Student: The target is an XRE-family helix-turn-helix transcriptional regulator from Paenibacillus, or possibly one domain of it: MNSSSCYREIGDLIRINREKLGLTQEALSLMIQLSRPTITNIEAGRQPVRIHYLYRIADALKISIHDLMP

The starting design is an 82-residue minibinder: MSKEEIEKKLAEIAYKLFEEGISPEELEKLLKEGKIPGIKNQEALERFAMVLWMLSRQAKDPEIKKKAKKYLKKVLEIIGNQ

Predicted complex (target, then binder):
């Protein structure tokens, strides 16, 4: 089981949906009250993200958590 | 205990539940009642959800992928209602 590839997949889906709304990483970070470097690391898959924060991200991006975890 | 060791233990729990024929609905009841050893708090539940998602993406057996995805939906519902 390769957790790194799974976190990269989640990060890619966050980035794709953020870009669809025209949001910068900084804008998203302010919306969900995480630092911008944290958002950068999550999107790159360098840092695992808790499910609790995935719900906050999904809400900010106006999508379902299932769009981040298909 | 390392992240990999925790993930392995949670995967073993998932496989045991699959082997015992625990339905997603029964899983939800057991989780809400705190009856699954090793999954007793919010952190463990979130890690379990992540492991289920990894199984749904990476397991070689299509039946395991399917079961893991059904379990994931119930676990995410529990997490999202808190």
């Amino acid at each position: 089981m390769n957790s790194s590839s799974c976190y990269r997949e989640i990060g890619d889906l966050i980035r794709i949906n953020r870009e669809k709304l025209g949001l910068t990483q900084e804008a998203l970070s302010l919306m969900i009250q995480l630092s911008r470097p944290t958002i950068t690391n999550i999107e790159a898959g360098r840092q695992p993200v808790r499910i609790h924060y995935l719900y906050r991200i999904a809400d900010a991006l106006k999508i379902s958590i299932h769009d981040l975890m298909p | 205990m390392s992240k990999e060791e925790i993930e392995k233990k949670l995967a073993e729990i998932a496989y045991k539940l699959f082997e015992e024929g625990i339905s997603p609905e029964e899983l939800e009841k057991l989780l809400k009642e705190g009856k699954i050893p090793g999954i007793k708090n919010q952190e463990a539940l979130e890690r379990f959800a992540m492991v289920l998602w990894m199984l749904s993406r990476q397991a070689k057996d299509p039946e395991i992928k399917k079961k893991a995805k059904k379990y994931l939906k119930k676990v995410l519902e529990i997490i999202g209602n808190q």

Where do they meet?

Tutor: The binder's third and fourth helices cover a nonpolar patch that includes target Ile10, Ile51 and Met69. Around it lie the target's charged Glu9 and Arg50 and both ends of its chain. All structures and changes in binding here come from computation, not measurement.

Student: Call the best design so far the parent. What does Arg57Pro with Leu76Lys do to it?

Tutor: Predicted affinity is far lower, so the parent stays. Binder Arg57 forms a salt bridge with target Glu9 and hydrogen-bonds to the Pro70 backbone, while Leu76 rests against target Ile51, Ile65 and Met69. The mutant cannot be placed reliably. Proline may disrupt the third helix, and lysine brings charge to a greasy surface, but their effects cannot be separated.

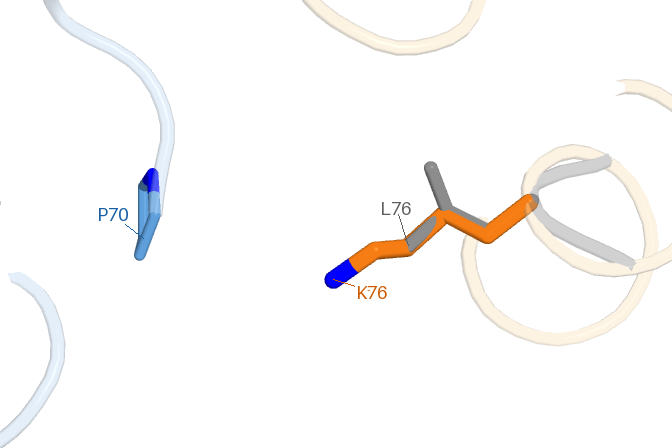
Leu76Lys and target Pro70, with the old side chain gray, the new one orange and the target blue. The close-ups each come from a single predicted structure, whose polar contacts are dashed; only those that persist from model to model count as bonds in the text.

Student: What about Glu46Asn?

Tutor: The modelled interaction gets much weaker. In the parent's third helix, Glu46 pairs with target Arg50, touches Ile51 and hydrogen-bonds to its backbone. Asparagine, shorter and neutral, probably cannot reproduce that arrangement, and no convincing complex emerges.

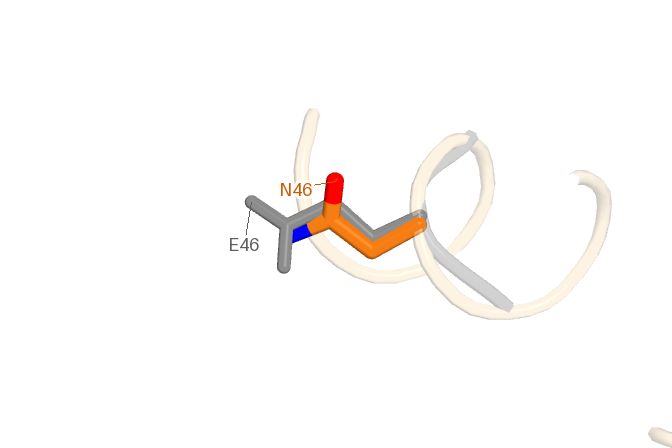
Glu46Asn, with no target residue near enough to draw.

Student: And Gly80Lys?

Tutor: Predicted affinity is higher, and this becomes the parent. Glycine in the fourth helix only grazes target Tyr55, whereas lysine lies against it, plausibly using its long hydrocarbon stem. That seems to outweigh the lost packing of binder Trp53 on target Pro70 and binder Leu76 on target Met69.

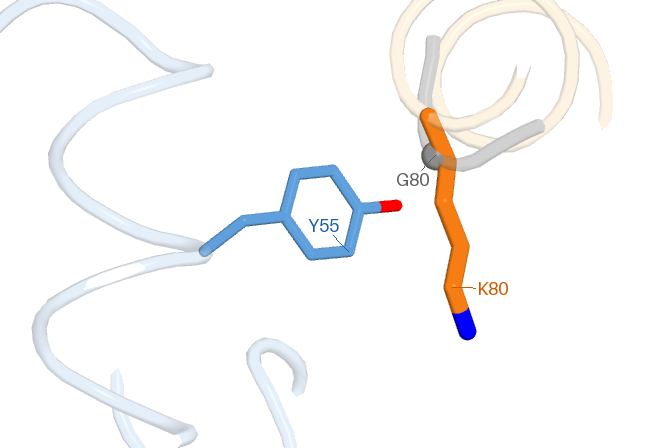
Gly80Lys beside target Tyr55.

Student: How does Trp53Val with Ile79Trp fare?

Tutor: It makes the modelled interaction far weaker and is dropped. Binder Trp53 spans target Cys6, Glu9, Ile10 and Met69, and binder Ile79 meets target Ile51. Valine may leave a hollow, or the new tryptophan may crowd its neighbors; with the mutant's position uncertain, neither can be singled out.

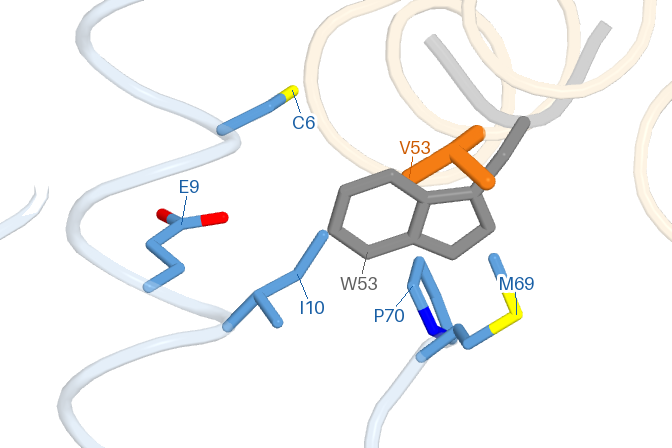
Trp53Val among target Cys6, Glu9, Ile10, Met69 and Pro70.

Student: And Trp53Phe with Ile64Val?

Tutor: The modelled interaction gets stronger, and both replacements carry forward. Phenylalanine gives up tryptophan's hydrogen bonds to the backbone of target Met69 and Pro70, but nestles against those residues, Cys6 and Ile10. Some packing elsewhere goes, including binder Met50 on target Met69. An aromatic ring may matter more here than those bonds, though Val64, despite having no lasting target contact, could contribute.

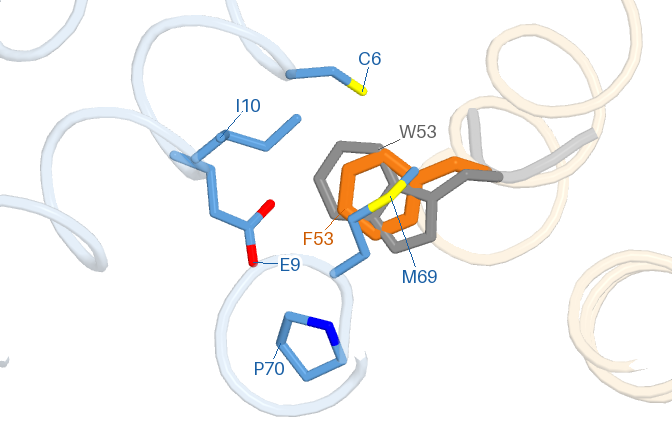
Trp53Phe among target Cys6, Glu9, Ile10, Met69 and Pro70.

Student: What happens with Tyr15Lys and Leu31Ile?

Tutor: This mutant has higher predicted affinity and takes over as parent. The positions lie in the binder's first and second helices, and neither engages the target consistently, before or after. A hydrogen bond from binder Glu7 to target Ser3 even disappears, so the contacts do not explain the gain.

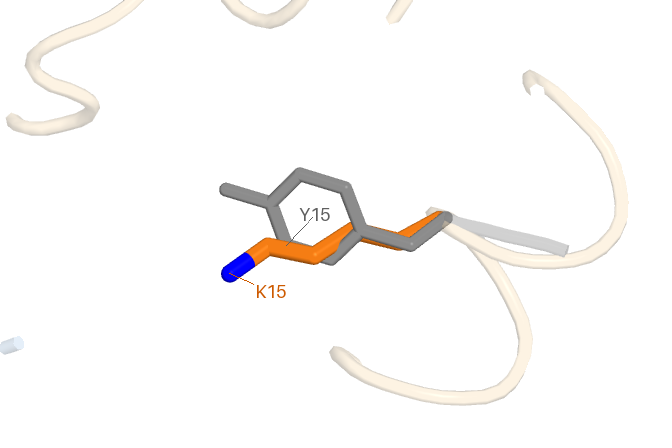
Tyr15Lys, with no target residue within drawing range.

Student: What about Met54Phe with Gln58Lys?

Tutor: Predicted affinity is lower, so neither is kept. In the third helix, Met54 touches target Ser3 and Cys6, while phenylalanine touches Met1, Asn2 and Cys6. Binder Gln58 hydrogen-bonds to target Ser5 and the Asn2 backbone, and lysine trades those bonds for a salt bridge with target Glu9. That may be a poor exchange, or the rigid ring may fit less well.

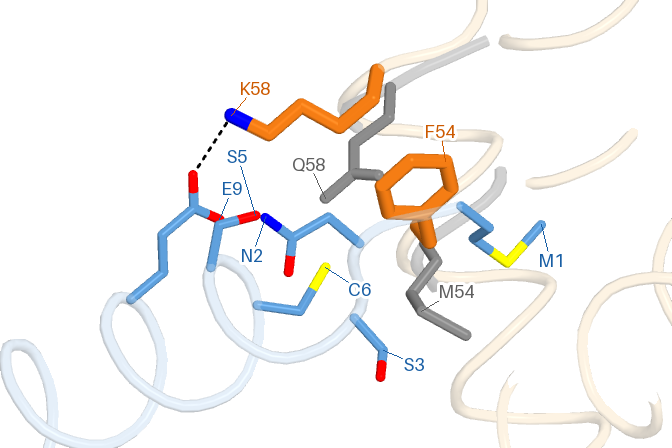
Met54Phe and Gln58Lys with target Met1, Asn2, Ser3, Ser5, Cys6 and Glu9.

Student: And Lys70Glu with Leu72Phe?

Tutor: The modelled interaction is essentially unchanged, and the parent stands. Binder position 70 has no regular target partner either way. Phe72 leans on target Met69, which leucine only brushes, but binder Leu76 loses its contact there. With other gains and losses nearby, the packing seems merely redistributed.

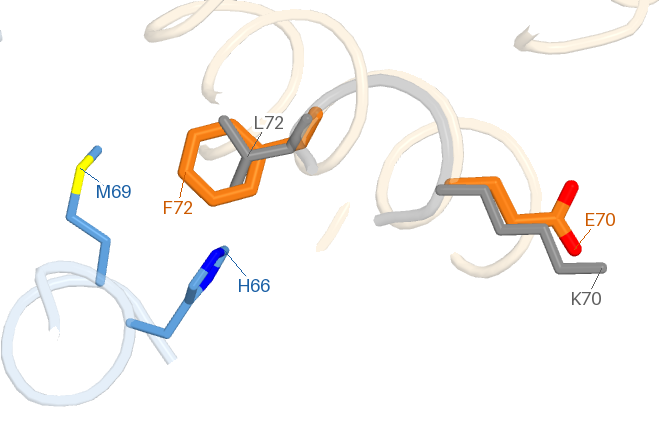
Leu72Phe and Lys70Glu with target His66 and Met69.

Student: What does Gln58Asp do?

Tutor: It lowers predicted affinity. Aspartate scarcely reaches target Ser5 and Cys6, and glutamine's hydrogen bonds to target Asn2 and Ser5 are gone. As a lone replacement, it suggests that glutamine's length and neutral amide suit this polar edge.

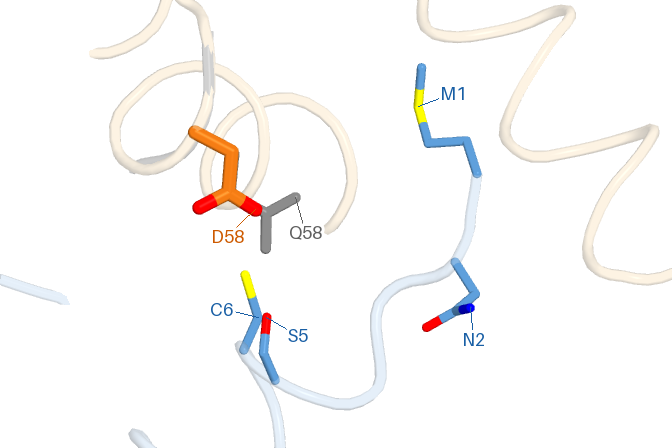
Gln58Asp near target Met1, Asn2, Ser5 and Cys6.

Student: How about Met50Arg with Lys80Leu?

Tutor: The modelled interaction becomes much weaker, with no dependable placement for the binder. The parent's Met50 sits against target Tyr7 and Ile10, where arginine's charge would probably be costly to bury. The lysine lying on target Tyr55 is replaced too, so the blame may be shared.

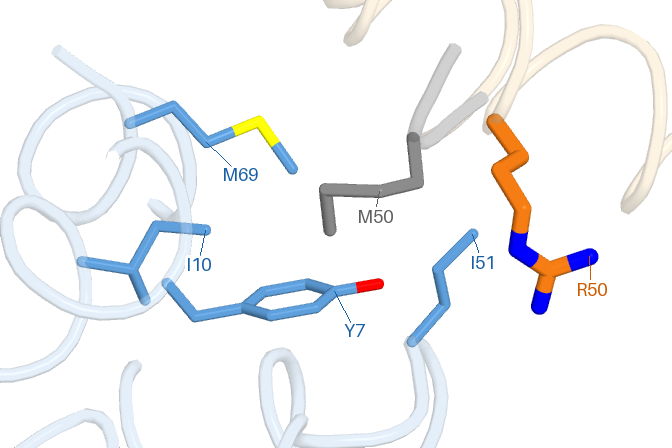
Met50Arg among target Tyr7, Ile10, Ile51 and Met69.

Student: And Met54Leu with Glu77His?

Tutor: Predicted affinity comes out lower. Leu54 keeps methionine's contacts with target Ser3 and Cys6 and adds Met1 and Asn2, while binder position 77 only skims target Tyr55 in either form. The contacts offer no clear cause. Methionine's flexibility might suit the spot, but both replacements of it come with a second change.

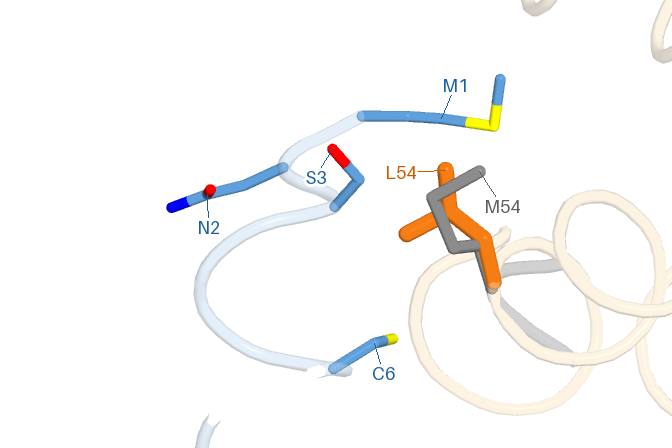
Met54Leu beside target Met1, Asn2, Ser3 and Cys6.

Student: What comes of Asn81Lys?

Tutor: Predicted affinity stays about level, and the parent is retained. Near the end of the binder's fourth helix, neither side chain settles against the target.

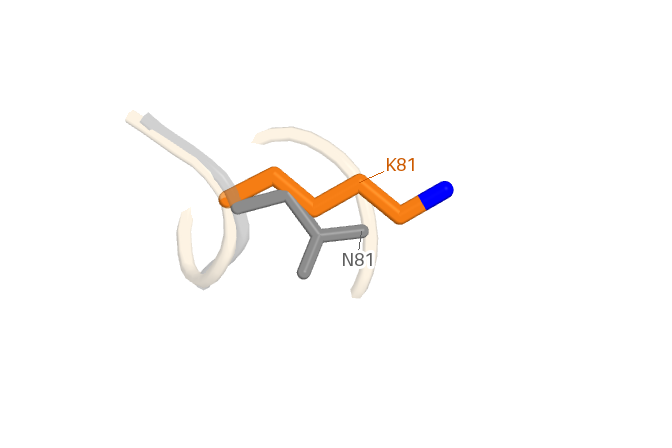
Asn81Lys, with no target residue close enough to show.

Student: And Ile6Arg with Lys80Gly?

Tutor: The modelled interaction gets weaker. Binder position 6 makes no sustained contact before or after, while restoring glycine removes lysine's packing on target Tyr55. Binder Ile79 now meets that tyrosine and Leu76 reaches target His66, apparently without compensating. This agrees with Gly80Lys alone, although Arg6 may play a part.

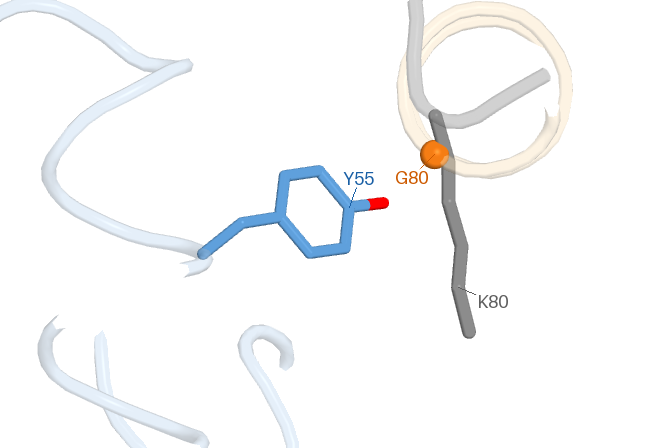
Lys80Gly beside target Tyr55.

Student: What about Glu46Val?

Tutor: Predicted affinity is far lower, and the binding geometry becomes uncertain. Valine's side chain can form neither the salt bridge with target Arg50 nor the hydrogen bond to the Ile51 backbone. With both a polar and a nonpolar replacement faring so badly, glutamate's charge and reach look important.

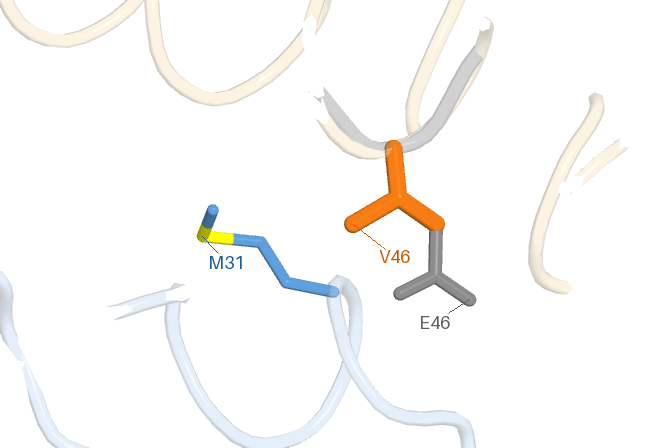
Glu46Val with the parent overlaid and target Met31 drawn.

Student: How does Ala49Leu with Ile79Tyr do?

Tutor: The pair weakens the modelled interaction. Both binder positions still touch target Ile51, and Tyr79 adds target Tyr55. However, binder Leu76 loses target Ile51 and Met69, and binder Met50 loses target Ile10. One or both larger side chains may be propping their neighbors off the surface.

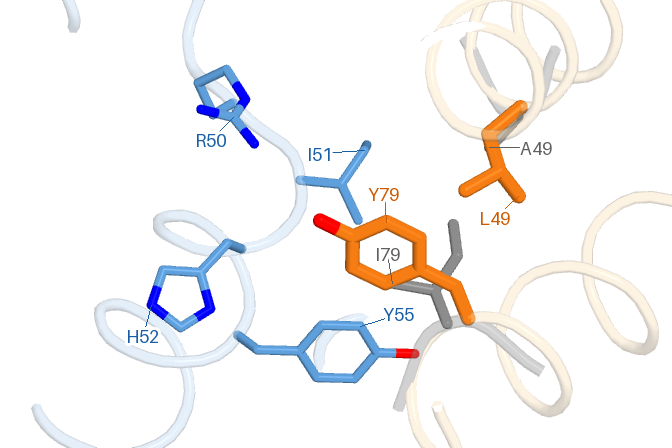
Ile79Tyr and Ala49Leu with target Arg50, Ile51, His52 and Tyr55.

Student: And Met50Tyr with Gln58Lys?

Tutor: Predicted affinity is lower. Tyr50 keeps methionine's contacts with target Tyr7 and Ile10, adding Ile51, Met69 and a hydrogen bond to the Val49 backbone, but binder Ala49 loses target Ile51. Lys58 still bonds to target Ser5 and touches Met1, yet lets go of Asn2. Every mutant at position 58 loses that backbone bond, making it a plausible cause, though tyrosine's own effect is unknown.

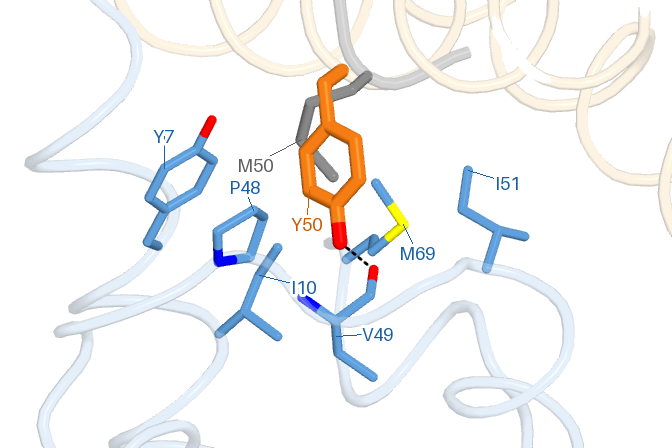
Met50Tyr among target Tyr7, Ile10, Pro48, Val49, Ile51 and Met69.

Student: What does Ser23Thr do?

Tutor: It leaves the modelled interaction much the same and is not adopted. This conservative replacement lies in a binder loop, where neither residue holds a contact with the target.

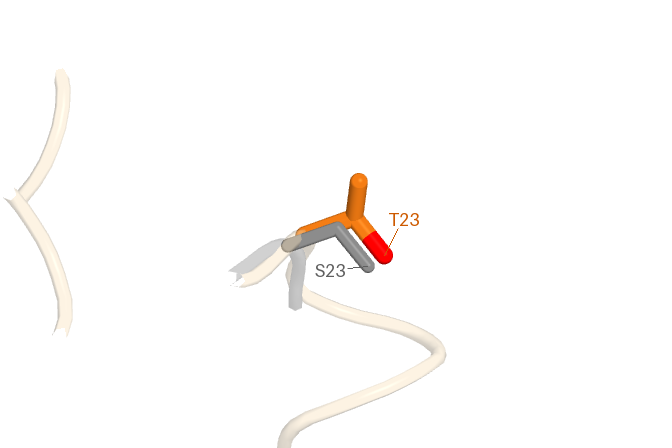
Ser23Thr, with no target residue near enough to include.

Student: Which design is best overall?

Tutor: The one carrying Tyr15Lys, Leu31Ile, Trp53Phe, Ile64Val and Gly80Lys, with far higher predicted affinity than the start: MSKEEIEKKLAEIAKKLFEEGISPEELEKLIKEGKIPGIKNQEALERFAMVLFMLSRQAKDPEVKKKAKKYLKKVLEIIKNQ

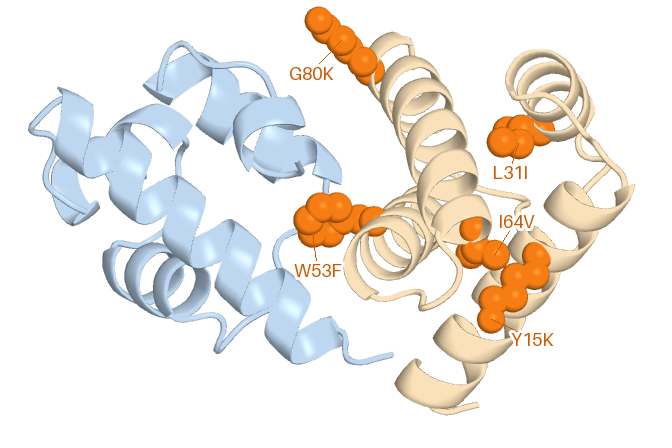
The whole final complex, with the target pale blue, the binder pale orange and side chains that differ from the start as orange spheres.

Student: So what does this target want from a binder?

Tutor: The predictions favor a nonpolar center with well-matched polar edges. On the binder's third helix, that means Met50 against target Tyr7 and Ile10, an aromatic Phe53 among target Cys6, Ile10, Met69 and Pro70, and probably a flexible Met54. On the fourth, aliphatic Leu76 and Ile79 cover target Ile51.

Single replacements give the clearest support to Glu46 facing target Arg50, Gln58 bonding to target Asn2 and Ser5, and the long Lys80 against target Tyr55. Binder Arg57 pairs with target Glu9, though the evidence for it, as for the center, comes from paired replacements.

The predictions argue against removing the glutamate at binder position 46 or putting aspartate at 58. Less certainly, they disfavor charge at 50 or 76, proline in the third helix, a small residue at 53, and extra bulk at 49 and 79 together. A side chain that touches more of the target does not necessarily raise predicted affinity.